# Editing an antibody Fv against a DUF2383 protein

The target is a DUF2383 domain-containing protein from Alteromonas lipolytica.

Target sequence: MFIDLLRTGEKTYQQAAQQHANPQYKTAIFVLKNEKRHALRLLENQDYQQCDSPMADDDKHRLTALLERYKQPLALEDFIEIEQRLLSCLHGSLTRISPCALSLNLRKIAVRQQQCLEKLSLQQNGSGLL

Starting Fv, with VH and VL each numbered sequentially: VH: EVQLVESGGGLVQPGGSLRLSCAASGFYIALLPMHWVRQAPGKGLEWVASIDPLDGSTSYADSVKGRFTISADTSKNTAYLQMNSLRAEDTAVYYCARDYIYPFELLENTPFEYWGQGTLVTVSS VL: DIQMTQSPSSLSASVGDRVTITCRASQSINNNLAWYQQKPGSAPSLLIYSASSLQSGVPSRFSGSRSGTDFTLTISSLQPEDFATYYCQQYYSSSPYTFGQGTKVEIK

Predicted structure:
């Protein structure tokens, strides 16, 4: 589920970067795209079957809804909201998973996601750089 | 925006107990270590305790081991410092703080990027 | 424990002066050294991490350097808002983290 979500998110941001002329928005979009690619590198080509990671129905519903949201046209404020929802899903998974290789990699992704959101929120609220 | 707000300070007698709270907003405390640092009036900074809320691991300064307990409630996004058997030398402003996040990797030990405003604890007869 | 010996404990300076504060570690701590500024009535704020890296939003008149176990904070041209107390902190060891005793920079 996270891998499919991250692949869809990377594709969505790649398409958005090609369509917009505003350099500040392009920079933010490029950062978000690269974060999805980095997260995919952490999760792809890893065997996680040794990590028993049950997913609750509530988590599946939230991830499915987020996947559908990525498919819709997005403004910059939508990026922040969507990425906050992704962080919420990562957090939910982390608090329920027993320690394993998957939980370590999800934590690395969540911490980078938190940092990315901190930078974007400052740009949106204060500087006008976005 | 990241904010940390301490509360629960006050006047307490020697041997008494007090519980401090650090309410976090703008991030999930489960992701990052949280710290308590204190400063006695007119004195310098002293690290008190740390917690990794995800795995529950904790560490304490020798001056508070066995008397203080750091904890976290990830559902309330709040860290706590339970202070028991308080002594006059525990009188200080108590700050909570969060780790710095490096842009490209998670480091085990980092300086403290965000600090709360502090809450005063006075231990006096 | 890693002892951090900070000097001087206080200094008086005028606006425009070059100010140098030193911090010595009792053992090697690599570059795991931070500098904080604290104004009266406020929490500390991070100025420098990794011995010489400037935190975002910190003016370029602040700089940090390392020579072995000796660390230096320099303010190249002191401004009115720089009158504060400065602390070094090692984060090489987290049990415990240790701070220098602080340096108060006062107006002359």
């Amino acid at each position: 589920m996270f891998i499919d979500l991250l692949r869809t998110g990377e594709k969505t941001y790649q398409q958005a970067a090609q369509q917009h002329a505003n350099p500040q928005y392009k920079t933010a979009i490029f950062v978000l795209k690269n974060e999805k690619r980095h997260a995919l590198r952490l999760l792809e080509n890893q065997d996680y079957q040794q990590c028993d990671s049950p997913m609750a129905d509530d988590d599946k519903h939230r991830l499915t809804a987020l996947l559908e949201r990525y498919k819709q046209p997005l403004a910059l404020e939508d990026f922040i909201e969507i990425e906050q929802r992704l962080l919420s899903c990562l957090h939910g998974s982390l608090t329920r998973i027993s320690p394993c290789a998957l939980s370590l990699n999800l934590r690395k992704i969540a911490v980078r996601q938190q940092q990315c959101l901190e930078k974007l929120s400052l740009q949106q609220n204060g500087s006008g750089l976005l | 925006e990241v904010q940390l707000v301490e509360s629960g300070g006050g006047l307490v007698q020697p041997g008494g107990s007090l519980r401090l709270s650090c309410a976090a907003s703008g991030f999930y405390i489960a992701l990052l270590p949280m710290h308590w640092v204190r400063q006695a009036p007119g004195k310098g900074l002293e690290w008190v305790a740390s917690i990794d809320p995800l795995d529950g691991s904790t560490s304490y300064a020798d001056s508070v081991k066995g008397r203080f307990t750091i904890s976290a409630d990830t559902s309330k996004n709040t860290a706590y410092l339970q202070m028991n058997s308080l002594r006059a030398e525990d009188t200080a402003v108590y700050y909570c703080a969060r780790d710095y996040i490096y842009p490209f990797e998670l480091l085990e030990n980092t300086p403290f990027e965000y600090w709360g405003q502090g809450t005063l604890v006075t231990v006096s007869s | 424990d890693i002892q951090m010996t900070q000097s001087p404990s206080s200094l008086s300076a005028s606006v425009g002066d070059r100010v140098t504060i030193t911090c010595r570690a009792s053992q090697s701590i690599n570059n795991n050294l931070a500098w904080y500024q604290q104004k009266p009535g406020s929490a500390p704020s991070l100025l420098i991490y990794s011995a010489s890296s400037l935190q975002s939003g910190v003016p370029s008149r602040f700089s940090g350097s390392r020579s072995g176990t000796d660390f230096t904070l320099t303010i190249s041209s002191l401004q009115p808002e720089d009158f504060a107390t400065y602390y070094c902190q090692q984060y090489y060891s987290s049990s415990p983290y240790t701070f220098g005793q602080g340096t108060k920079v006062e107006i002359k």

All structures and binding changes here are computed predictions, and none is confirmed by measurement.

## CDR-H1 and CDR-H2 against the target helices

Problem: Is the effect of VH F27L on affinity positive, negative, or null?

Solution: Strongly negative, by prediction. VH F27 in CDR-H1 rests against target Q114, and with leucine there the complex cannot be modelled reliably. The aromatic ring may support both that contact and the loop's shape.

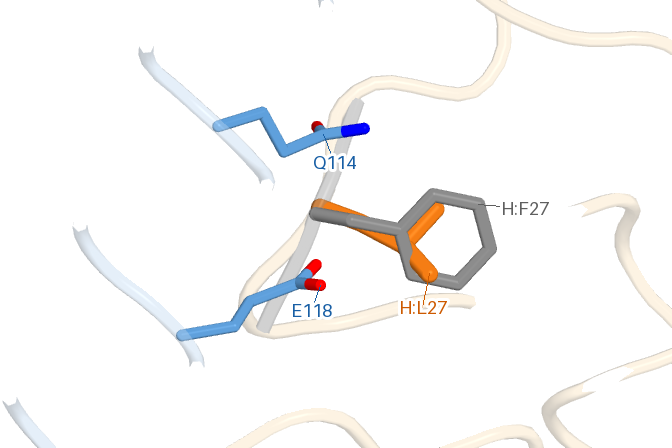
VH F27L beside target Q114 and E118, with the old side chain gray, the new one orange and target residues blue. Here and below, any dashes link polar atoms that lie close in one sampled model; some don't hold up in repeat predictions, and the text doesn't count them.

Problem: Does binding get worse or better with VH L54I?

Solution: Worse, the prediction says. Leucine in CDR-H2 touches target L94 and R107, while isoleucine keeps only R107, perhaps because its earlier branch fits differently. VH P103 also loses its backbone hydrogen bond to target R112.

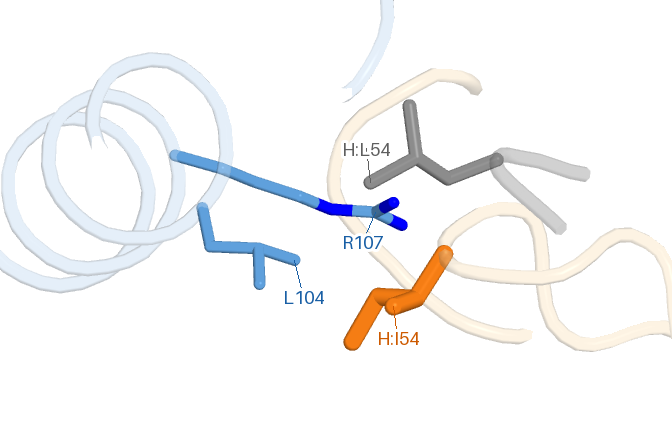
VH L54I near target L104 and R107, with the old binder overlaid on the new pose.

Problem: Is VH L32R an upgrade over the running best?

Solution: No, it is a large predicted downgrade. VH L32 lies against target V111, and the arginine mutant finds no dependable placement. A long, charged side chain probably suits this nonpolar spot poorly.

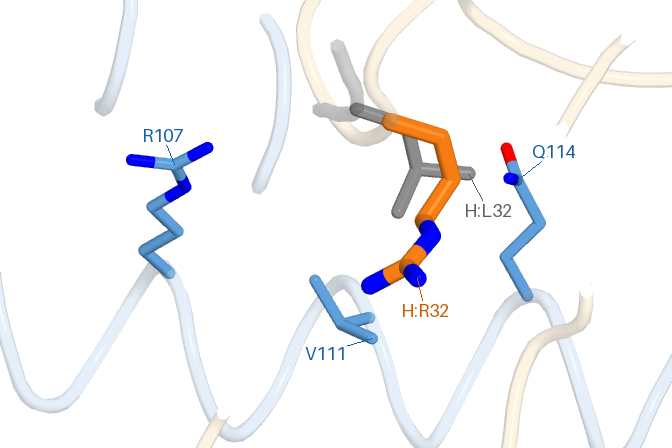
VH L32R with target R107, V111 and Q114.

Problem: Should VH A30L go into the affinity-maturation round?

Solution: Yes; it is predicted to boost binding. Alanine only grazes target H91, T95 and R107, whereas leucine settles against H91, L94 and T95, apparently filling spare room beside the helix. This mutant becomes the running best.

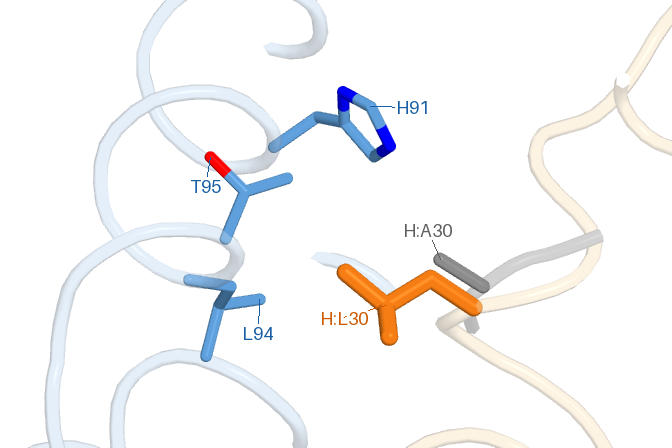
VH A30L with target H91, L94 and T95.

## CDR-H3 near target Q115, and the CDR-H1 surface

Problem: Tighter or looser binding after VH I101V?

Solution: Looser, as modelled. Isoleucine in CDR-H3 spans target V111, Q114 and Q115. The shorter valine gives up Q114, though it adds a backbone hydrogen bond to Q115. Nearby, VH F104 trades its backbone hydrogen bond to target R112 for packing. The lost reach may outweigh the gains.

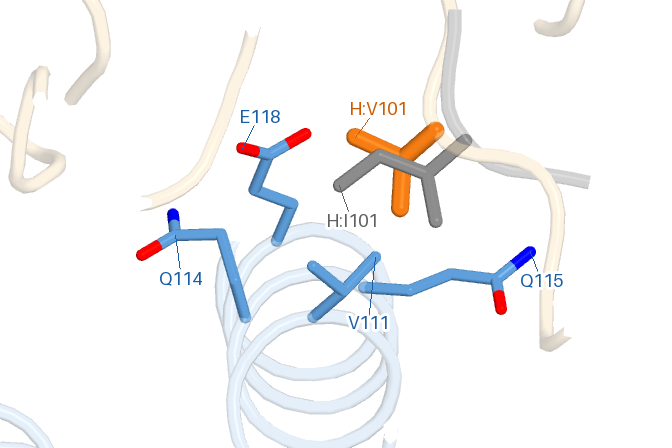
VH I101V with target V111, Q114, Q115 and E118.

Problem: Is the effect of VH P33V positive, negative, or null?

Solution: Negative for predicted affinity. Proline just brushes target R107, and valine makes no lasting contact. So small a contact change does not explain the result; proline's rigidity may help shape CDR-H1.

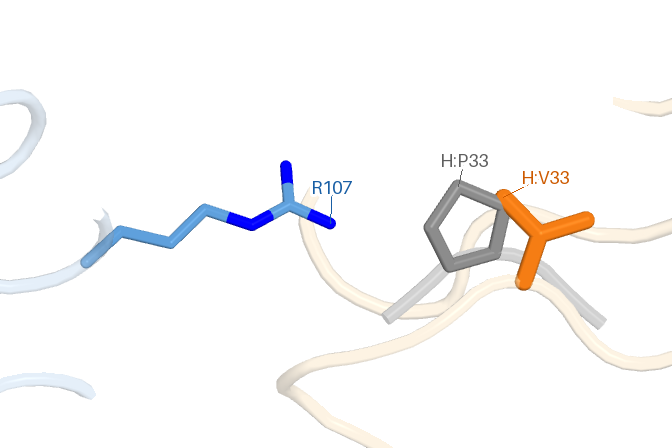
VH P33V beside target R107.

Problem: Can you tell me whether binding gets worse or better with VH Y28L?

Solution: Much worse, by prediction. Tyrosine lies across target L87, S88 and H91, and the leucine mutant yields no trustworthy bound structure. A broad ring likely covers this stretch of helix in a way leucine cannot.

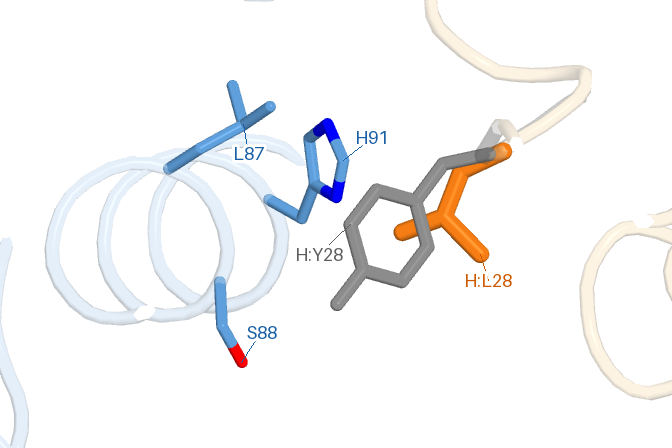
VH Y28L with target L87, S88 and H91.

Problem: Is VH I101P an upgrade for binding?

Solution: No, it is a computed downgrade. Proline touches target Q115 and gains a backbone hydrogen bond to it, but drops isoleucine's contacts with V111 and Q114. VH F104 again loses its hydrogen bond to target R112. As with valine, a smaller side chain seems to cover too little.

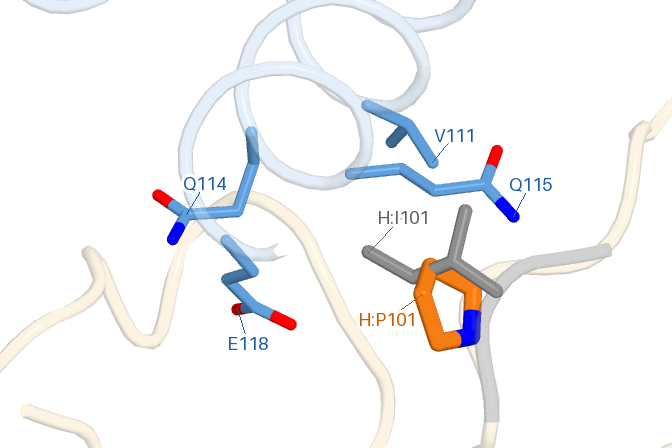
VH I101P with target V111, Q114, Q115 and E118.

Problem: Should VH L30F be carried forward?

Solution: No; it is expected to undermine binding. Phenylalanine meets the same target residues as leucine: H91, L94 and T95. Elsewhere, VH I101 gains a backbone hydrogen bond to target Q115, while VH F104 loses its bond to R112. The extra bulk finds no new partner and may shift the fit.

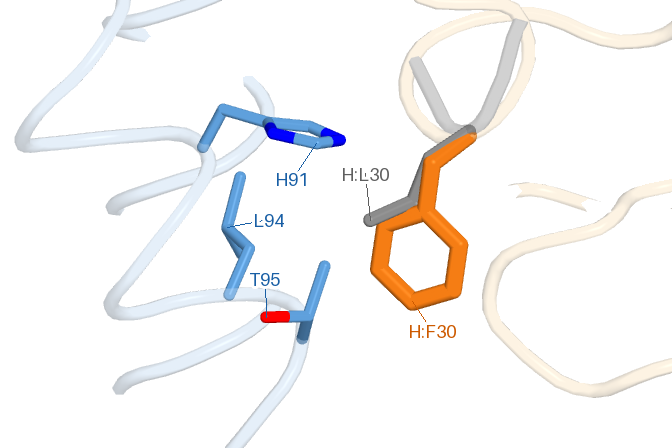
VH L30F with target H91, L94 and T95.

## CDR-H2 around target R107

Problem: Tighter or looser binding after VH L54E?

Solution: Far looser, as computed. In the running best, leucine leans on target R107. Glutamate keeps that contact and adds a salt bridge, while VH I101 loses target V111 and VH F104 gains packing against R112. Stripping water from the new charge may cost more than the bridge returns, especially as VH D52 already pairs with R107.

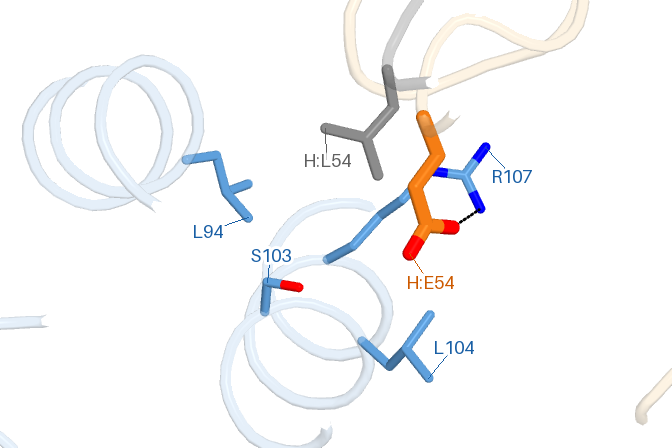
VH L54E with target L94, S103, L104 and R107.

Problem: Is the effect of VH L54F on affinity positive, negative, or null?

Solution: Positive, by prediction. Phenylalanine keeps target R107 and also reaches L94 and S103, suggesting that this site rewards a broad nonpolar surface. VH I101 gains a backbone hydrogen bond to target Q115, although VH L30 slips off T95. The edit joins VH A30L in the running best.

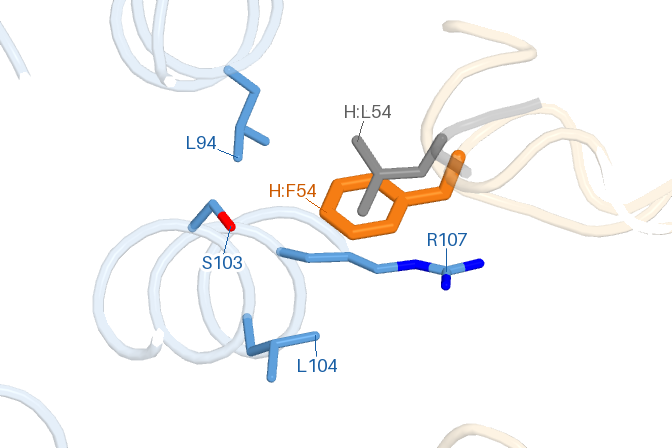
VH L54F with target L94, S103, L104 and R107.

Problem: Does binding get worse or better with VH D55E?

Solution: Most likely neither, the prediction says. Aspartate has no stable target contact, while the longer glutamate forms a salt bridge with target R107. With VH D52 already engaging that arginine, another acid may add little. The running best keeps aspartate.

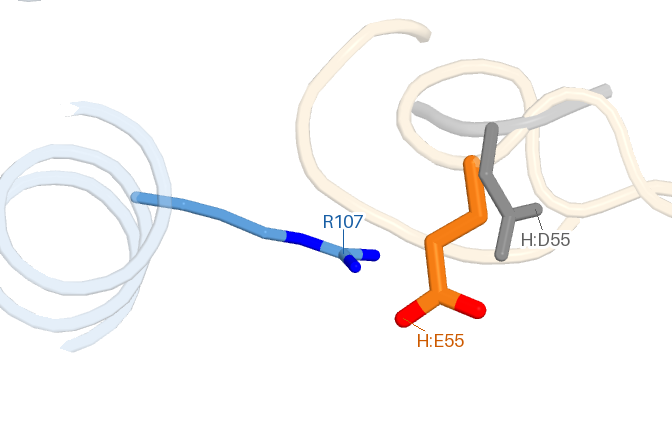
VH D55E beside target R107.

## CDR-H3 and CDR-H1 along target R107 to E118

Problem: Is VH Y102W an upgrade over the running best?

Solution: No, it is a predicted sideways move and is not kept. Tyrosine only skims target Q115, and tryptophan holds no steady contact, so the larger ring seems to have nothing to grip. VH I101 loses its contact with target V111 at no evident cost.

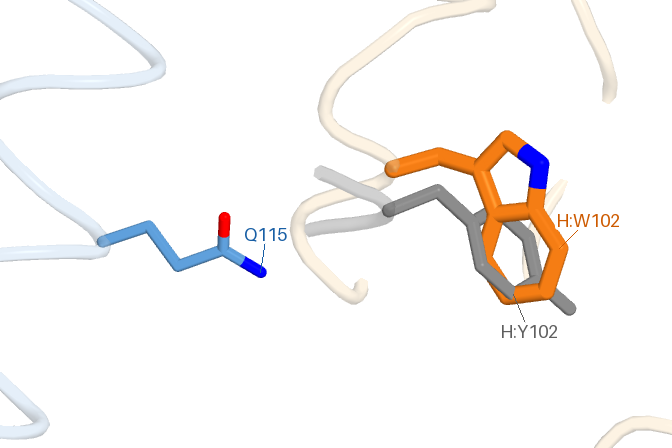
VH Y102W beside target Q115.

Problem: Should VH R98S go into the affinity-maturation round?

Solution: No; it is predicted to undermine binding severely. Arginine at the base of CDR-H3 forms a salt bridge with target E118, and with serine the binding arrangement becomes uncertain. Losing the positive charge may also leave repulsion between VH E113 and target E118 unbalanced.

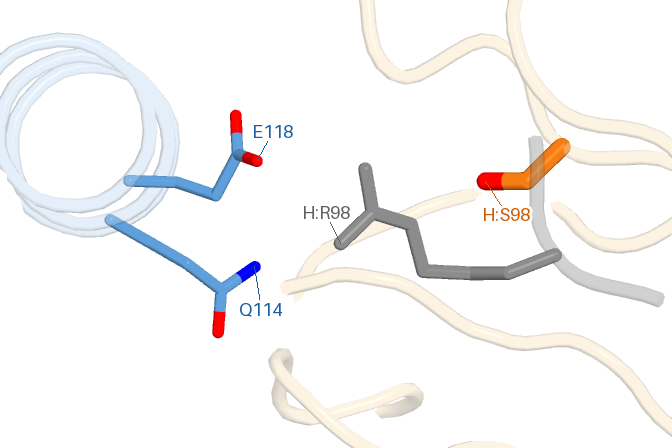
VH R98S with target Q114 and E118.

Problem: Tighter or looser binding after VH L31F?

Solution: Looser, as modelled. Leucine touches target A110 and makes a backbone hydrogen bond to R107. Phenylalanine keeps both and adds target L87, L90, H91 and L94. These contacts do not explain the decline, though the ring might crowd a patch that VH Y28 and L30 already occupy.

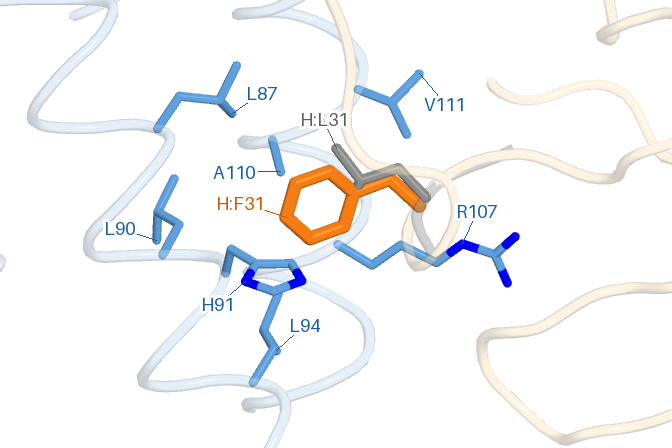
VH L31F with target L87, L90, H91, L94, R107 and A110.

Problem: Is the effect of VH Y102G positive, negative, or null?

Solution: About null for predicted affinity. Glycine replaces tyrosine's faint touch on target Q115 with a backbone hydrogen bond to it. Together with the tryptophan mutant, this suggests that the side chain here matters little. Tyrosine stays.

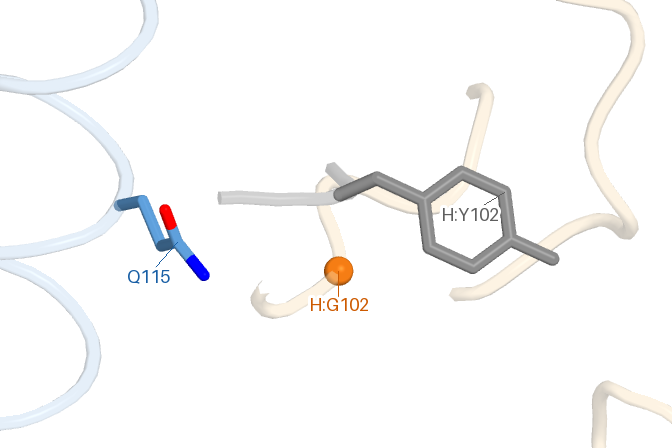
VH Y102G beside target Q115.

## The whole interface

The overall best design carries VH A30L and L54F, with VL unchanged. It is predicted to bind far better than the starting Fv, and its interface is modelled with confidence.

Final design: VH: EVQLVESGGGLVQPGGSLRLSCAASGFYILLLPMHWVRQAPGKGLEWVASIDPFDGSTSYADSVKGRFTISADTSKNTAYLQMNSLRAEDTAVYYCARDYIYPFELLENTPFEYWGQGTLVTVSS VL: DIQMTQSPSSLSASVGDRVTITCRASQSINNNLAWYQQKPGSAPSLLIYSASSLQSGVPSRFSGSRSGTDFTLTISSLQPEDFATYYCQQYYSSSPYTFGQGTKVEIK

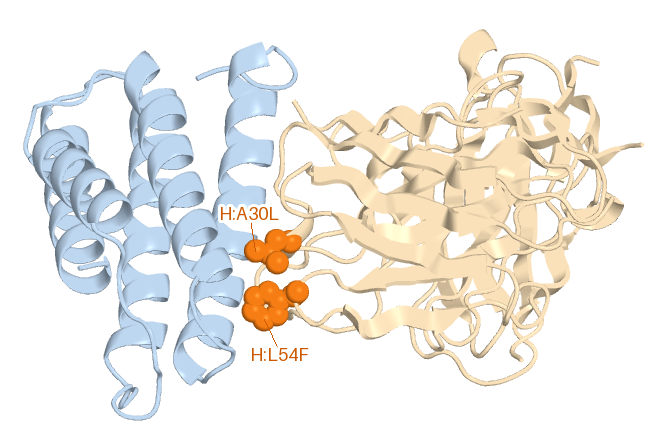
The final complex, with the target pale blue, the binder pale orange and the VH A30L and L54F side chains as orange spheres.

The predictions favor well-fitted, largely nonpolar VH side chains laid along the target's helices. Aromatic rings suit VH 27 against target Q114, VH 28 across L87, S88 and H91, and VH 54 over L94, S103 and R107. Leucine suits VH 30 beside target H91 and L94, VH 31 at A110, and VH 32 at V111, while isoleucine at VH 101 spans V111, Q114 and Q115.

They also favor keeping the salt bridge from VH R98 to target E118. VH D52 pairs with target R107 in the model, though no mutant tests it. VH 55 and 102 tolerate the edits tried without benefiting from them.

The predictions argue against arginine at VH 32, glutamate or isoleucine at VH 54, smaller side chains at VH 27, 28, 98 or 101, phenylalanine in place of leucine at VH 30 or 31, and valine in place of VH P33. On this surface, an extra contact or salt bridge does not by itself improve predicted binding.